A binder at this site faces a mixed chemical problem: greasy and aromatic side chains lie among arginines, beside an acidic stretch of helix and loop. How can it cover the nonpolar surface while accommodating the charges?

The target is a DUF1857 family protein from Streptomycetaceae: MQINVTEPVNDPSRPGQYVVTRAELWAGLLSKAEYAVPFVAGMTDCTVLERRPDGLVREVVVRGERIREDVVFQEGRRVSFHRQDARATWVIHNEIGEDEAGGLTLTFASEVEFHGPAADAGHDDEAVARMRAGTRQVVRNTLDVIRERVAARIAESEPEPVR

The starting binder is a nanobody: QVQLVESGGGLVQAGGSLRLSCAASGFTISTYNSAWYRQAPGKEREWVAAITPSRGTPRYADSVKGRFTISRDNAKNTVYLQMNSLKPEDTAVYYCNVFTLDPLGYLYDYWGQGTQVTVSA

Here is the predicted structure of the unmutated complex.
């Protein structure tokens, strides 16, 4: 099963909205890789087990299940999550890109290979359509968390108006 | 409140039939992959049958092909296992399982409590 969803990071039709930079988006994706609980419904723990210059190994708890993930960084461009268990192998990329107008984009690209008793699980067209729609909402939620953090950081650095 | 509740187990003579039911509450079962597993005393749990979401494509372990039928009733939010031509080697605790992926690829994975099936010679 393969799912690819791209969303714009900024909306040029909305004046007054803070413009998220590539560096800020990247810092947000790295923050999610180190501690994903604020970004992921049903996640109750996210612990880094090992750090490397180009990635990390973490263990997360999602709906009571403990899952080990190998995370790989391509600096300023992509964070990739690798998982494996008895029923499936997963690779999920969070990738920064640009549209034809040079506008910043975020893509979540997922590749899931089901195996064993689950071998046919991922080939249902309606299941794929639901997964794509859900993935779009997850990309949007991820961007919302990043925008809120950037806005809060800016508010802390601005002097208060004189009365 | 997610629940799977199995029923329909019991004691039956060889050659007989049983119908197992797995009633789901708190979620829509037709959006999940559904399966039956079984575990005999002193053995590992083994897969018996599966049915895909939406399309409802069935699959079976070789040991039960032609004798067992998995089906789903979406209006009752229930998965069934019709077991015909039962043999003593079908004696086990039968478990209902459902799973699906969330949009980040993490599993929703639920198991029933199990129902005993005993097939006497």
């Amino acid at each position: 099963m393969q799912i690819n969803v791209t969303e714009p990071v900024n909306d040029p039709s909305r004046p007054g909205q803070y413009v998220v930079t590539r560096a800020e988006l990247w810092a947000g994706l790295l923050s999610k890789a180190e501690y994903a609980v604020p970004f992921v419904a049903g996640m109750t723990d996210c612990t880094v087990l090992e750090r490397r210059p180009d990635g990390l190994v973490r263990e997360v708890v999602v709906r009571g299940e403990r899952i080990r993930e190998d995370v790989v960084f391509q600096e300023g461009r992509r964070v990739s999550f690798h998982r494996q268990d008895a029923r499936a192998t997963w690779v999920i990329h969070n990738e920064i890109g640009e549209d034809e107008a040079g506008g910043l984009t975020l893509t979540f690209a997922s590749e899931v290979e089901f195996h064993g008793p689950a071998a046919d699980a991922g080939h249902d067209d309606e299941a794929v359509a639901r997964m794509r729609a859900g993935t779009r909402q997850v990309v949007r939620n991820t961007l919302d968390v990043i925008r809120e953090r950037v806005a809060a950081r800016i508010a802390e650095s601005e002097p208060e108006p004189v009365r | 409140q997610v629940q799977l509740v199995e029923s329909g187990g019991g004691l039956v003579q060889a050659g007989g039939s049983l119908r197992l039911s797995c009633a789901a509450s708190g979620f829509t079962i037709s959006t999940y992959n559904s399966a039956w597993y079984r575990q005999a005393p002193g053995k590992e749990r083994e897969w018996v049958a599966a049915i895909t979401p939406s399309r409802g494509t069935p699959r079976y372990a070789d040991s039960v092909k032609g004798r067992f039928t998995i089906s789903r009733d979406n209006a009752k939010n229930t998965v069934y296992l019709q077991m015909n031509s039962l043999k003593p080697e079908d004696t086990a605790v039968y478990y209902c399982n459902v799973f699906t992926l969330d949009p980040l690829g993490y599993l929703y994975d639920y198991w029933g409590q199990g129902t005993q099936v005993t097939v006497s010679a």

All structures and binding outcomes here are computed, and none is measured in an assay. Numbering is sequential along each chain, not by an antibody scheme. Mutated residues are always the binder's, and the partners they contact are the target's.

## Round 1

Q: P53 in CDR2 rests on target D124, and F99 in CDR3 on A118. Is P53R with F99R a predicted upgrade over the starting design?

A: No, a downgrade. R53 lies against R130 and R99 against R87, while binder R59 loses its salt bridge to D120. Repulsion between arginines is a likely cost.

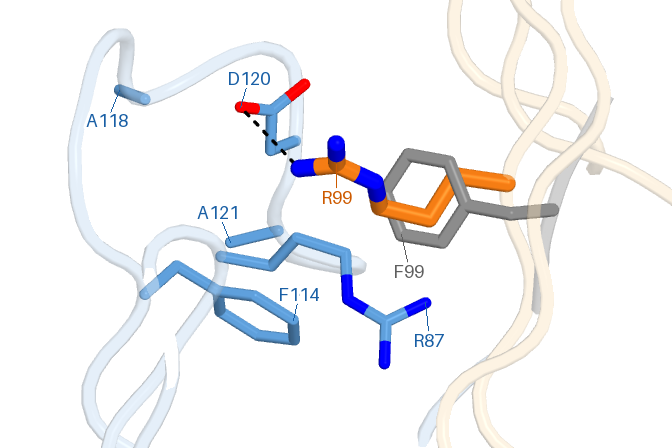
F99R near target R87, F114 and A118, with the old side chain gray, the new one orange and target residues blue. These views use one predicted model apiece and draw its polar contacts as dashes; the text counts only contacts that most of the models share.

## Round 2

Q: In CDR3, D102 forms a salt bridge with target R63, and G105's backbone hydrogen-bonds to W90. Do D102T and G105A reduce predicted affinity?

A: Yes, sharply. A105 touches W90 and I92 and bonds to R83 through its backbone, but T102 finds no stable partner. The missing salt bridge is a plausible cause.

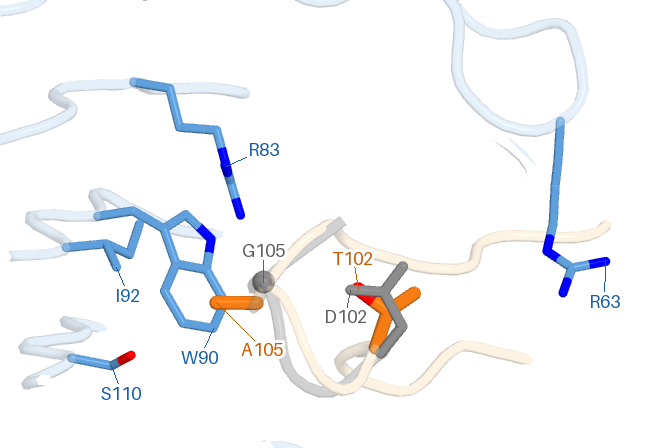
G105A and D102T with target R63, R83, W90 and I92.

## Round 3

Q: A50 in CDR2 grazes target P117. In CDR3, L101 contacts W90, V112, F114 and M131, while Y106 nestles among V40, M43, V60, V62 and I67, hydrogen-bonding to R58, E69 and R83. Does modelled binding go down after A50V, L101F and Y106G?

A: Yes, steeply, and the complex can no longer be placed reliably. Emptying the tyrosine's pocket is the likeliest reason, though no mutation is tested alone.

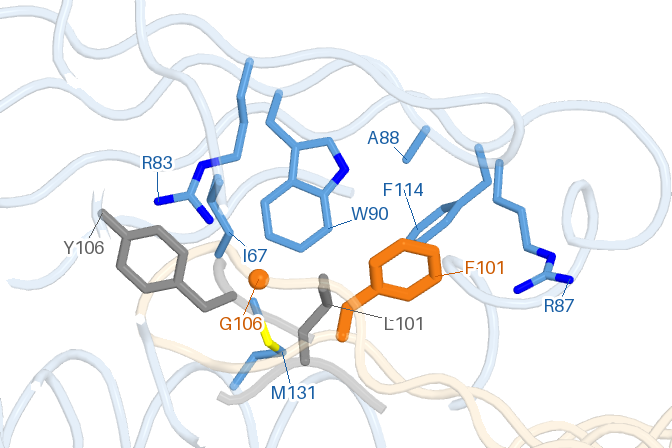
Y106G and L101F with target I67, R83, W90 and F114.

## Round 4

Q: F99 touches target A118, L104 meets V40, F108 and V138, and D109 pairs with R87. Should F99W, L104N and D109E count as a predicted gain of binding?

A: Yes, and this becomes the running best. W99 spreads across R87, F114, A118 and A121. N104 retains V40 and V138, and E109 keeps the salt bridge despite approaching E65. The broader ring may supply the gain.

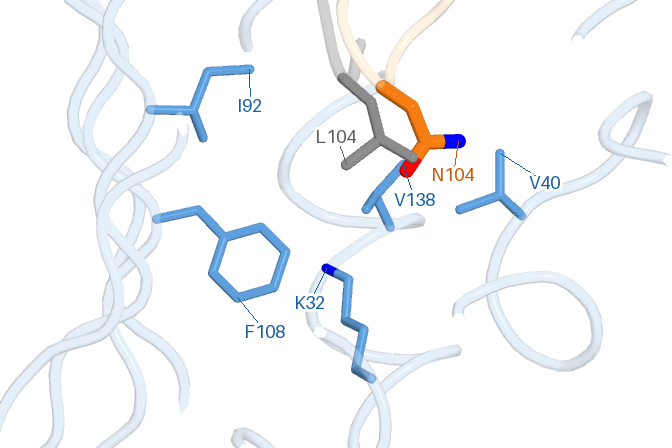
L104N beside target V40, F108 and V138.

## Round 5

Q: D102 pairs with target R63, while L107 leans on R87 and bonds to R63 through its backbone. Are D102E and L107R expected to increase affinity?

A: No, a decrease is expected. The longer E102 loses R63 and only brushes M131. R107 pairs with D85 but sits near positive R87 and loses the backbone bond. Releasing R63 probably outweighs the new pairing.

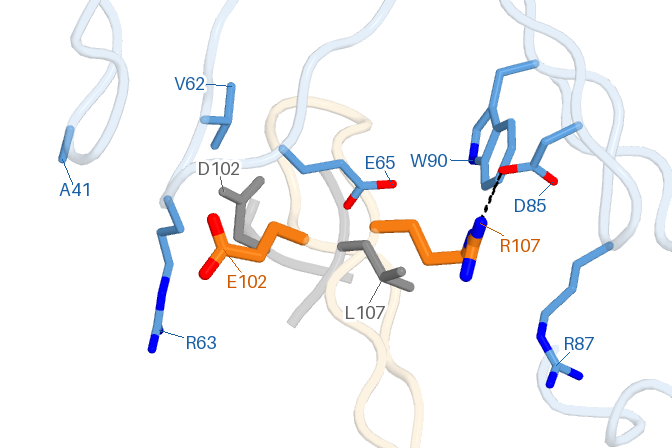
L107R and D102E with target R63, D85 and R87.

## Round 6

Q: L107 contacts target R63 and R87, and its neighbour Y108 lies against R63. Suppose L107K and Y108F were present. Would predicted binding be poorer?

A: No, about as good, so the running best stands. F108 still touches R63. K107 keeps the backbone bond and pairs with E65, perhaps offsetting repulsion from R87.

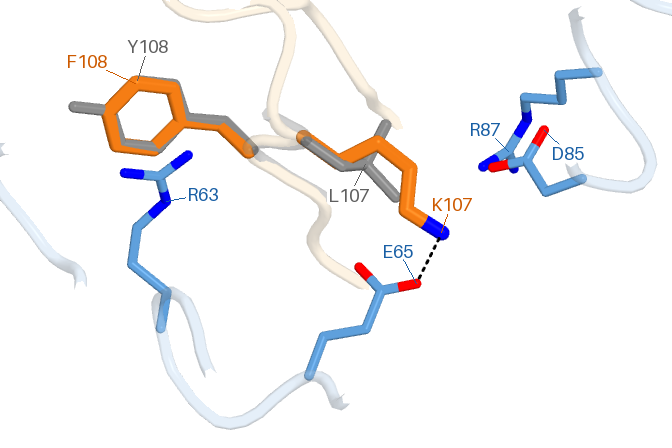
L107K and Y108F with target R63, E65 and R87.

## Round 7

Q: P58 in CDR2 skims target D120, and W99 covers R87, F114, A118 and A121. Is P58N with W99Y a predicted upgrade over the running best?

A: No, a large downgrade. N58 has no lasting partner, and Y99 hydrogen-bonds to H123 but keeps only A118 of the old patch. CDR2 also loses contacts with H123 and D124. Both the smaller ring and the loss of proline's rigidity could matter.

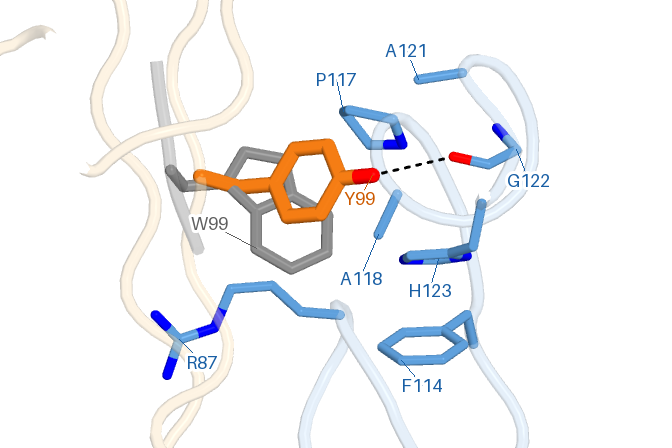
W99Y among target R87, F114, A118 and H123.

## Round 8

Q: A50 hardly reaches target P117, and G105 offers only a backbone bond to R83. Do A50I and G105L reduce modelled affinity?

A: No, they raise it, giving a new running best. I50 settles against P117, while L105 meets W90 and I92 and adds a backbone bond to W90. Both plausibly fill spare room with nonpolar surface.

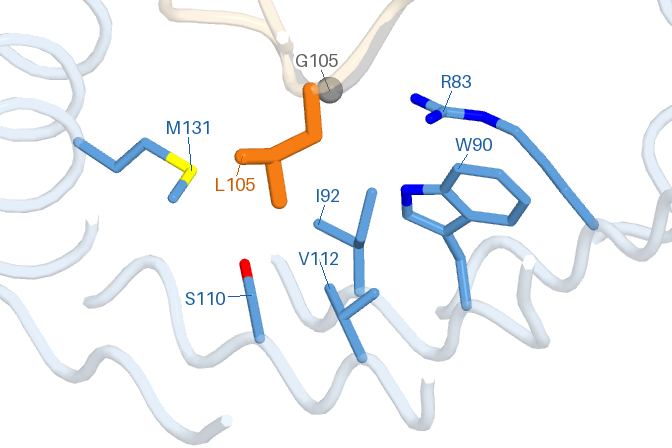
G105L beside target R83, W90 and I92.

## Round 9

Q: P53 touches target D124, while in CDR3 N97 grazes R87 and P103 rests on G134. Does predicted binding go down after P53H, N97Y and P103T?

A: Yes, it goes down. H53 hydrogen-bonds to R130 and T103 retains G134. Y97 reaches P117, which binder W47 and I50 lose. That displacement may hurt, as may removing loop-stiffening prolines.

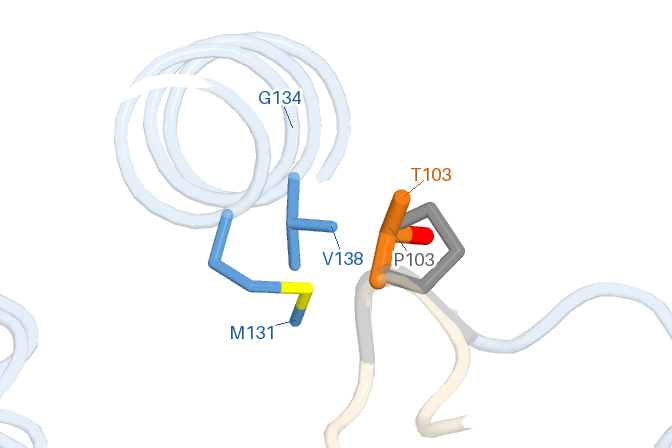
P103T near target M131, G134 and V138.

## Round 10

Q: L105 lies against target W90 and I92, Y106 hydrogen-bonds to E69 in its pocket, and Y108 touches R63. Should L105E, Y106F and Y108G count as a predicted gain of binding?

A: No, they bring a large loss, and the binder shifts position. E105 pairs with R63 but abandons its nonpolar partners, F106 lacks the hydroxyl for E69, and G108 lets go of R63. A new salt bridge apparently cannot repay all this.

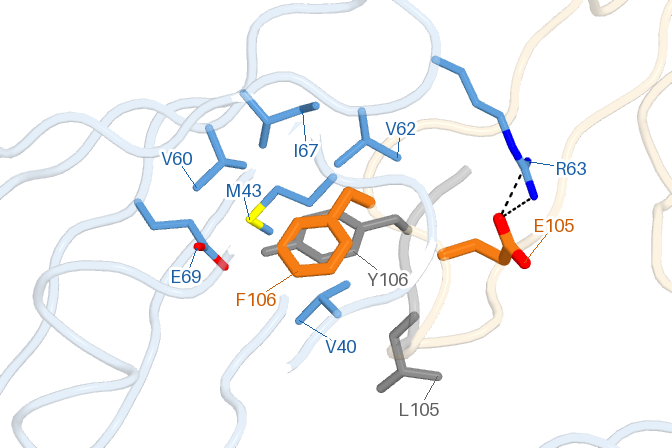
Y106F and L105E with target V40, M43, R63 and E69.

## Round 11

Q: S54 in CDR2 hydrogen-bonds to target D124 and touches E126, while Y108 meets R63. Are S54K and Y108Q expected to increase affinity?

A: No, little change is expected, and neither is kept. Q108 maintains the R63 contact. K54 trades a side-chain hydrogen bond for a salt bridge with E126, seemingly an even exchange.

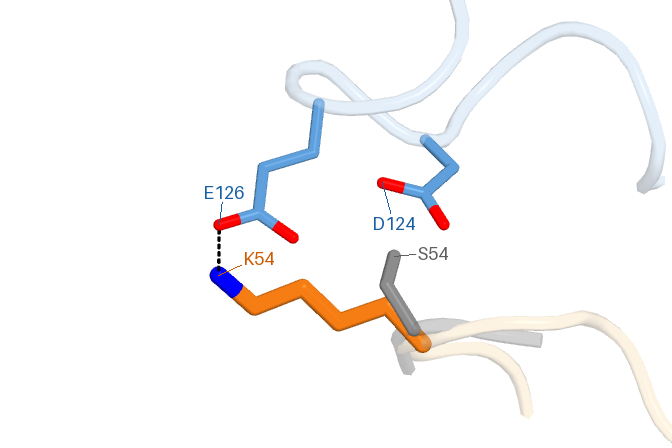
S54K beside target D124 and E126.

## Round 12

Q: L101 contacts target F114 and M131, and L105 contacts W90 and I92. Suppose L101F and L105G were present. Would modelled binding be poorer?

A: No, about the same, so both leucines stay. G105 keeps only the backbone bond to R83, while F101 meets A88, W90 and F114. The ring may compensate by covering W90. Phenylalanine is tolerated here, strengthening the suspicion of Y106G in round 3.

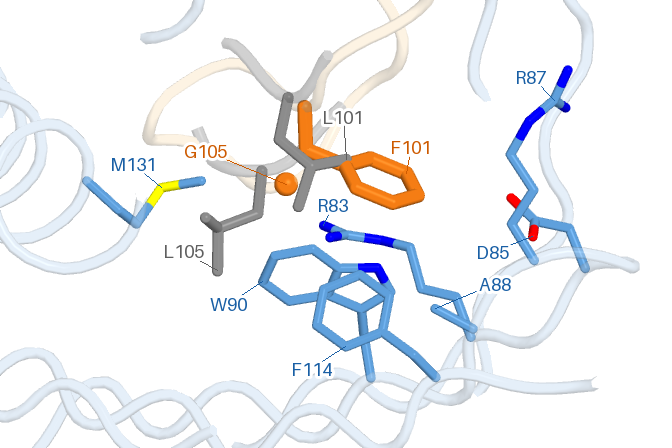
L101F and L105G with target A88, W90, F114 and M131.

## Round 13

Q: I29 in CDR1 has no consistent target contact, and Y108 lies against R63. Is I29F with Y108I a predicted upgrade over the running best?

A: Yes, and both carry forward. F29 still has no stable partner, and I108 still touches R63. Elsewhere, binder T52 gains a hydrogen bond to D124, but the mutated residues' own contacts do not explain the improvement.

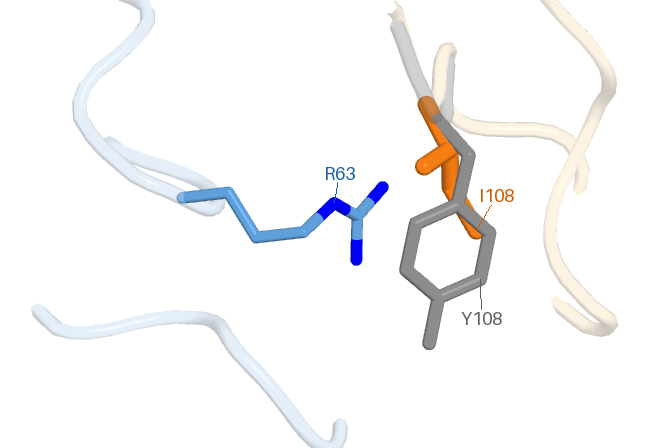
Y108I beside target R63.

## Round 14

Q: S54 hydrogen-bonds to target D124, R59 in CDR2 pairs with D120, and L101 sits among W90, F114 and M131. Do S54R, R59K and L101K reduce predicted affinity?

A: Yes, they reduce it. R54 pairs with E126 but loses D124, and K59 only brushes D120. K101 pairs with D85, giving up W90 and M131. Putting charge into that greasy patch and loosening CDR2 probably both cost something.

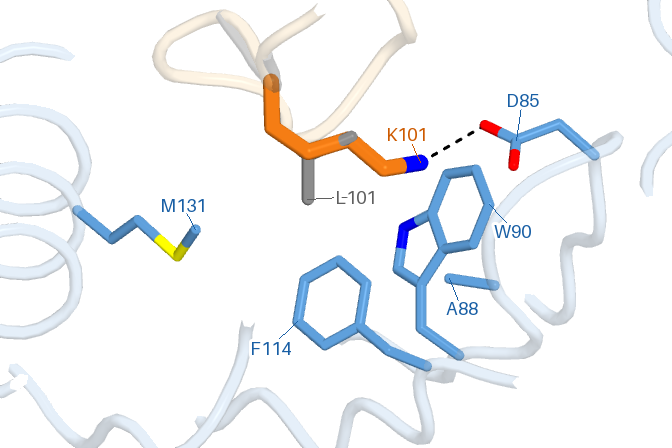
L101K among target D85, W90, F114 and M131.

## Round 15

Q: P103 touches target G134, N104 meets V40 and V138, and L105 meets I92. Both N104 and L105 bond to R83 through their backbones. Does modelled binding go down after P103L, N104Y and L105I?

A: Yes, considerably. L103 adds a backbone bond to T135, Y104 loses the one to R83, and I105 trades I92 for W90 and M131. Bulk and branching may distort the loop tip, though the contacts alone hardly explain so large a drop.

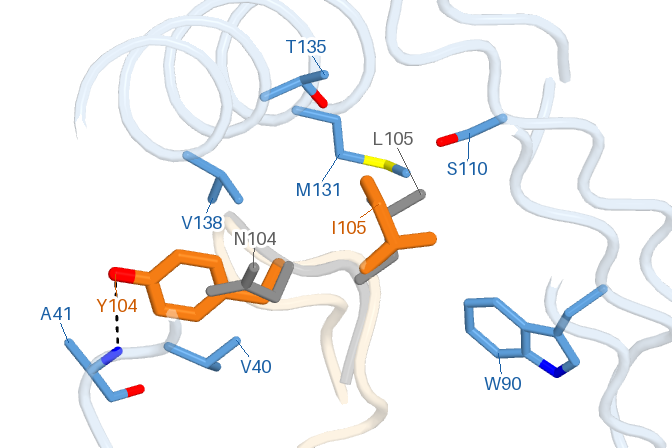
N104Y and L105I with target V40, W90, M131 and V138.

## What the predictions favor

The overall best comes from round 13 and carries I29F, A50I, F99W, L104N, G105L, Y108I and D109E. It is predicted to bind far better than the start, with a confidently modelled interface.

Its sequence is: QVQLVESGGGLVQAGGSLRLSCAASGFTFSTYNSAWYRQAPGKEREWVAIITPSRGTPRYADSVKGRFTISRDNAKNTVYLQMNSLKPEDTAVYYCNVWTLDPNLYLIEYWGQGTQVTVSA

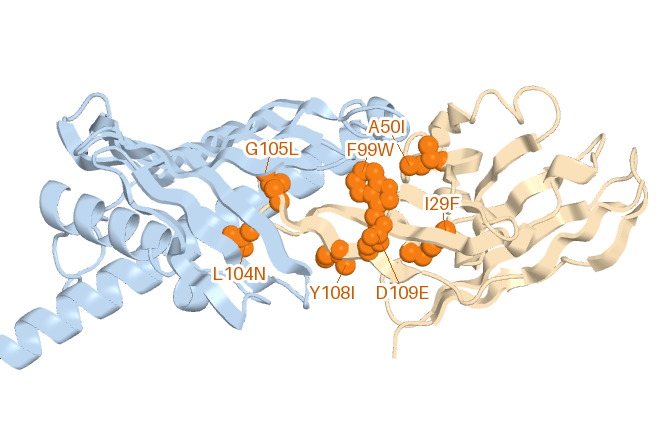
The final complex, with the target pale blue, the binder pale orange and side chains that differ from the start as orange spheres.

Mutations always come in groups, so preferences at single positions are inferences. In the binder's CDR3, the predictions favor Y106 in the target's greasy pocket with its hydroxyl toward E69, a broad tryptophan at 99, and nonpolar side chains at 101 and 105 near W90. They also favor a short acid at 102 for R63 and an acid at 109 for R87. Position 108 accepts varied side chains that reach R63, with isoleucine in the best design.

In CDR2, they favor I50 against target P117, R59 paired with D120, and hydrogen bonds from T52, S54 and R55 to D124. They argue against shrinking Y106, replacing the prolines at 53, 58 and 103, adding arginines beside the target's own, or trading nonpolar contact for a salt bridge.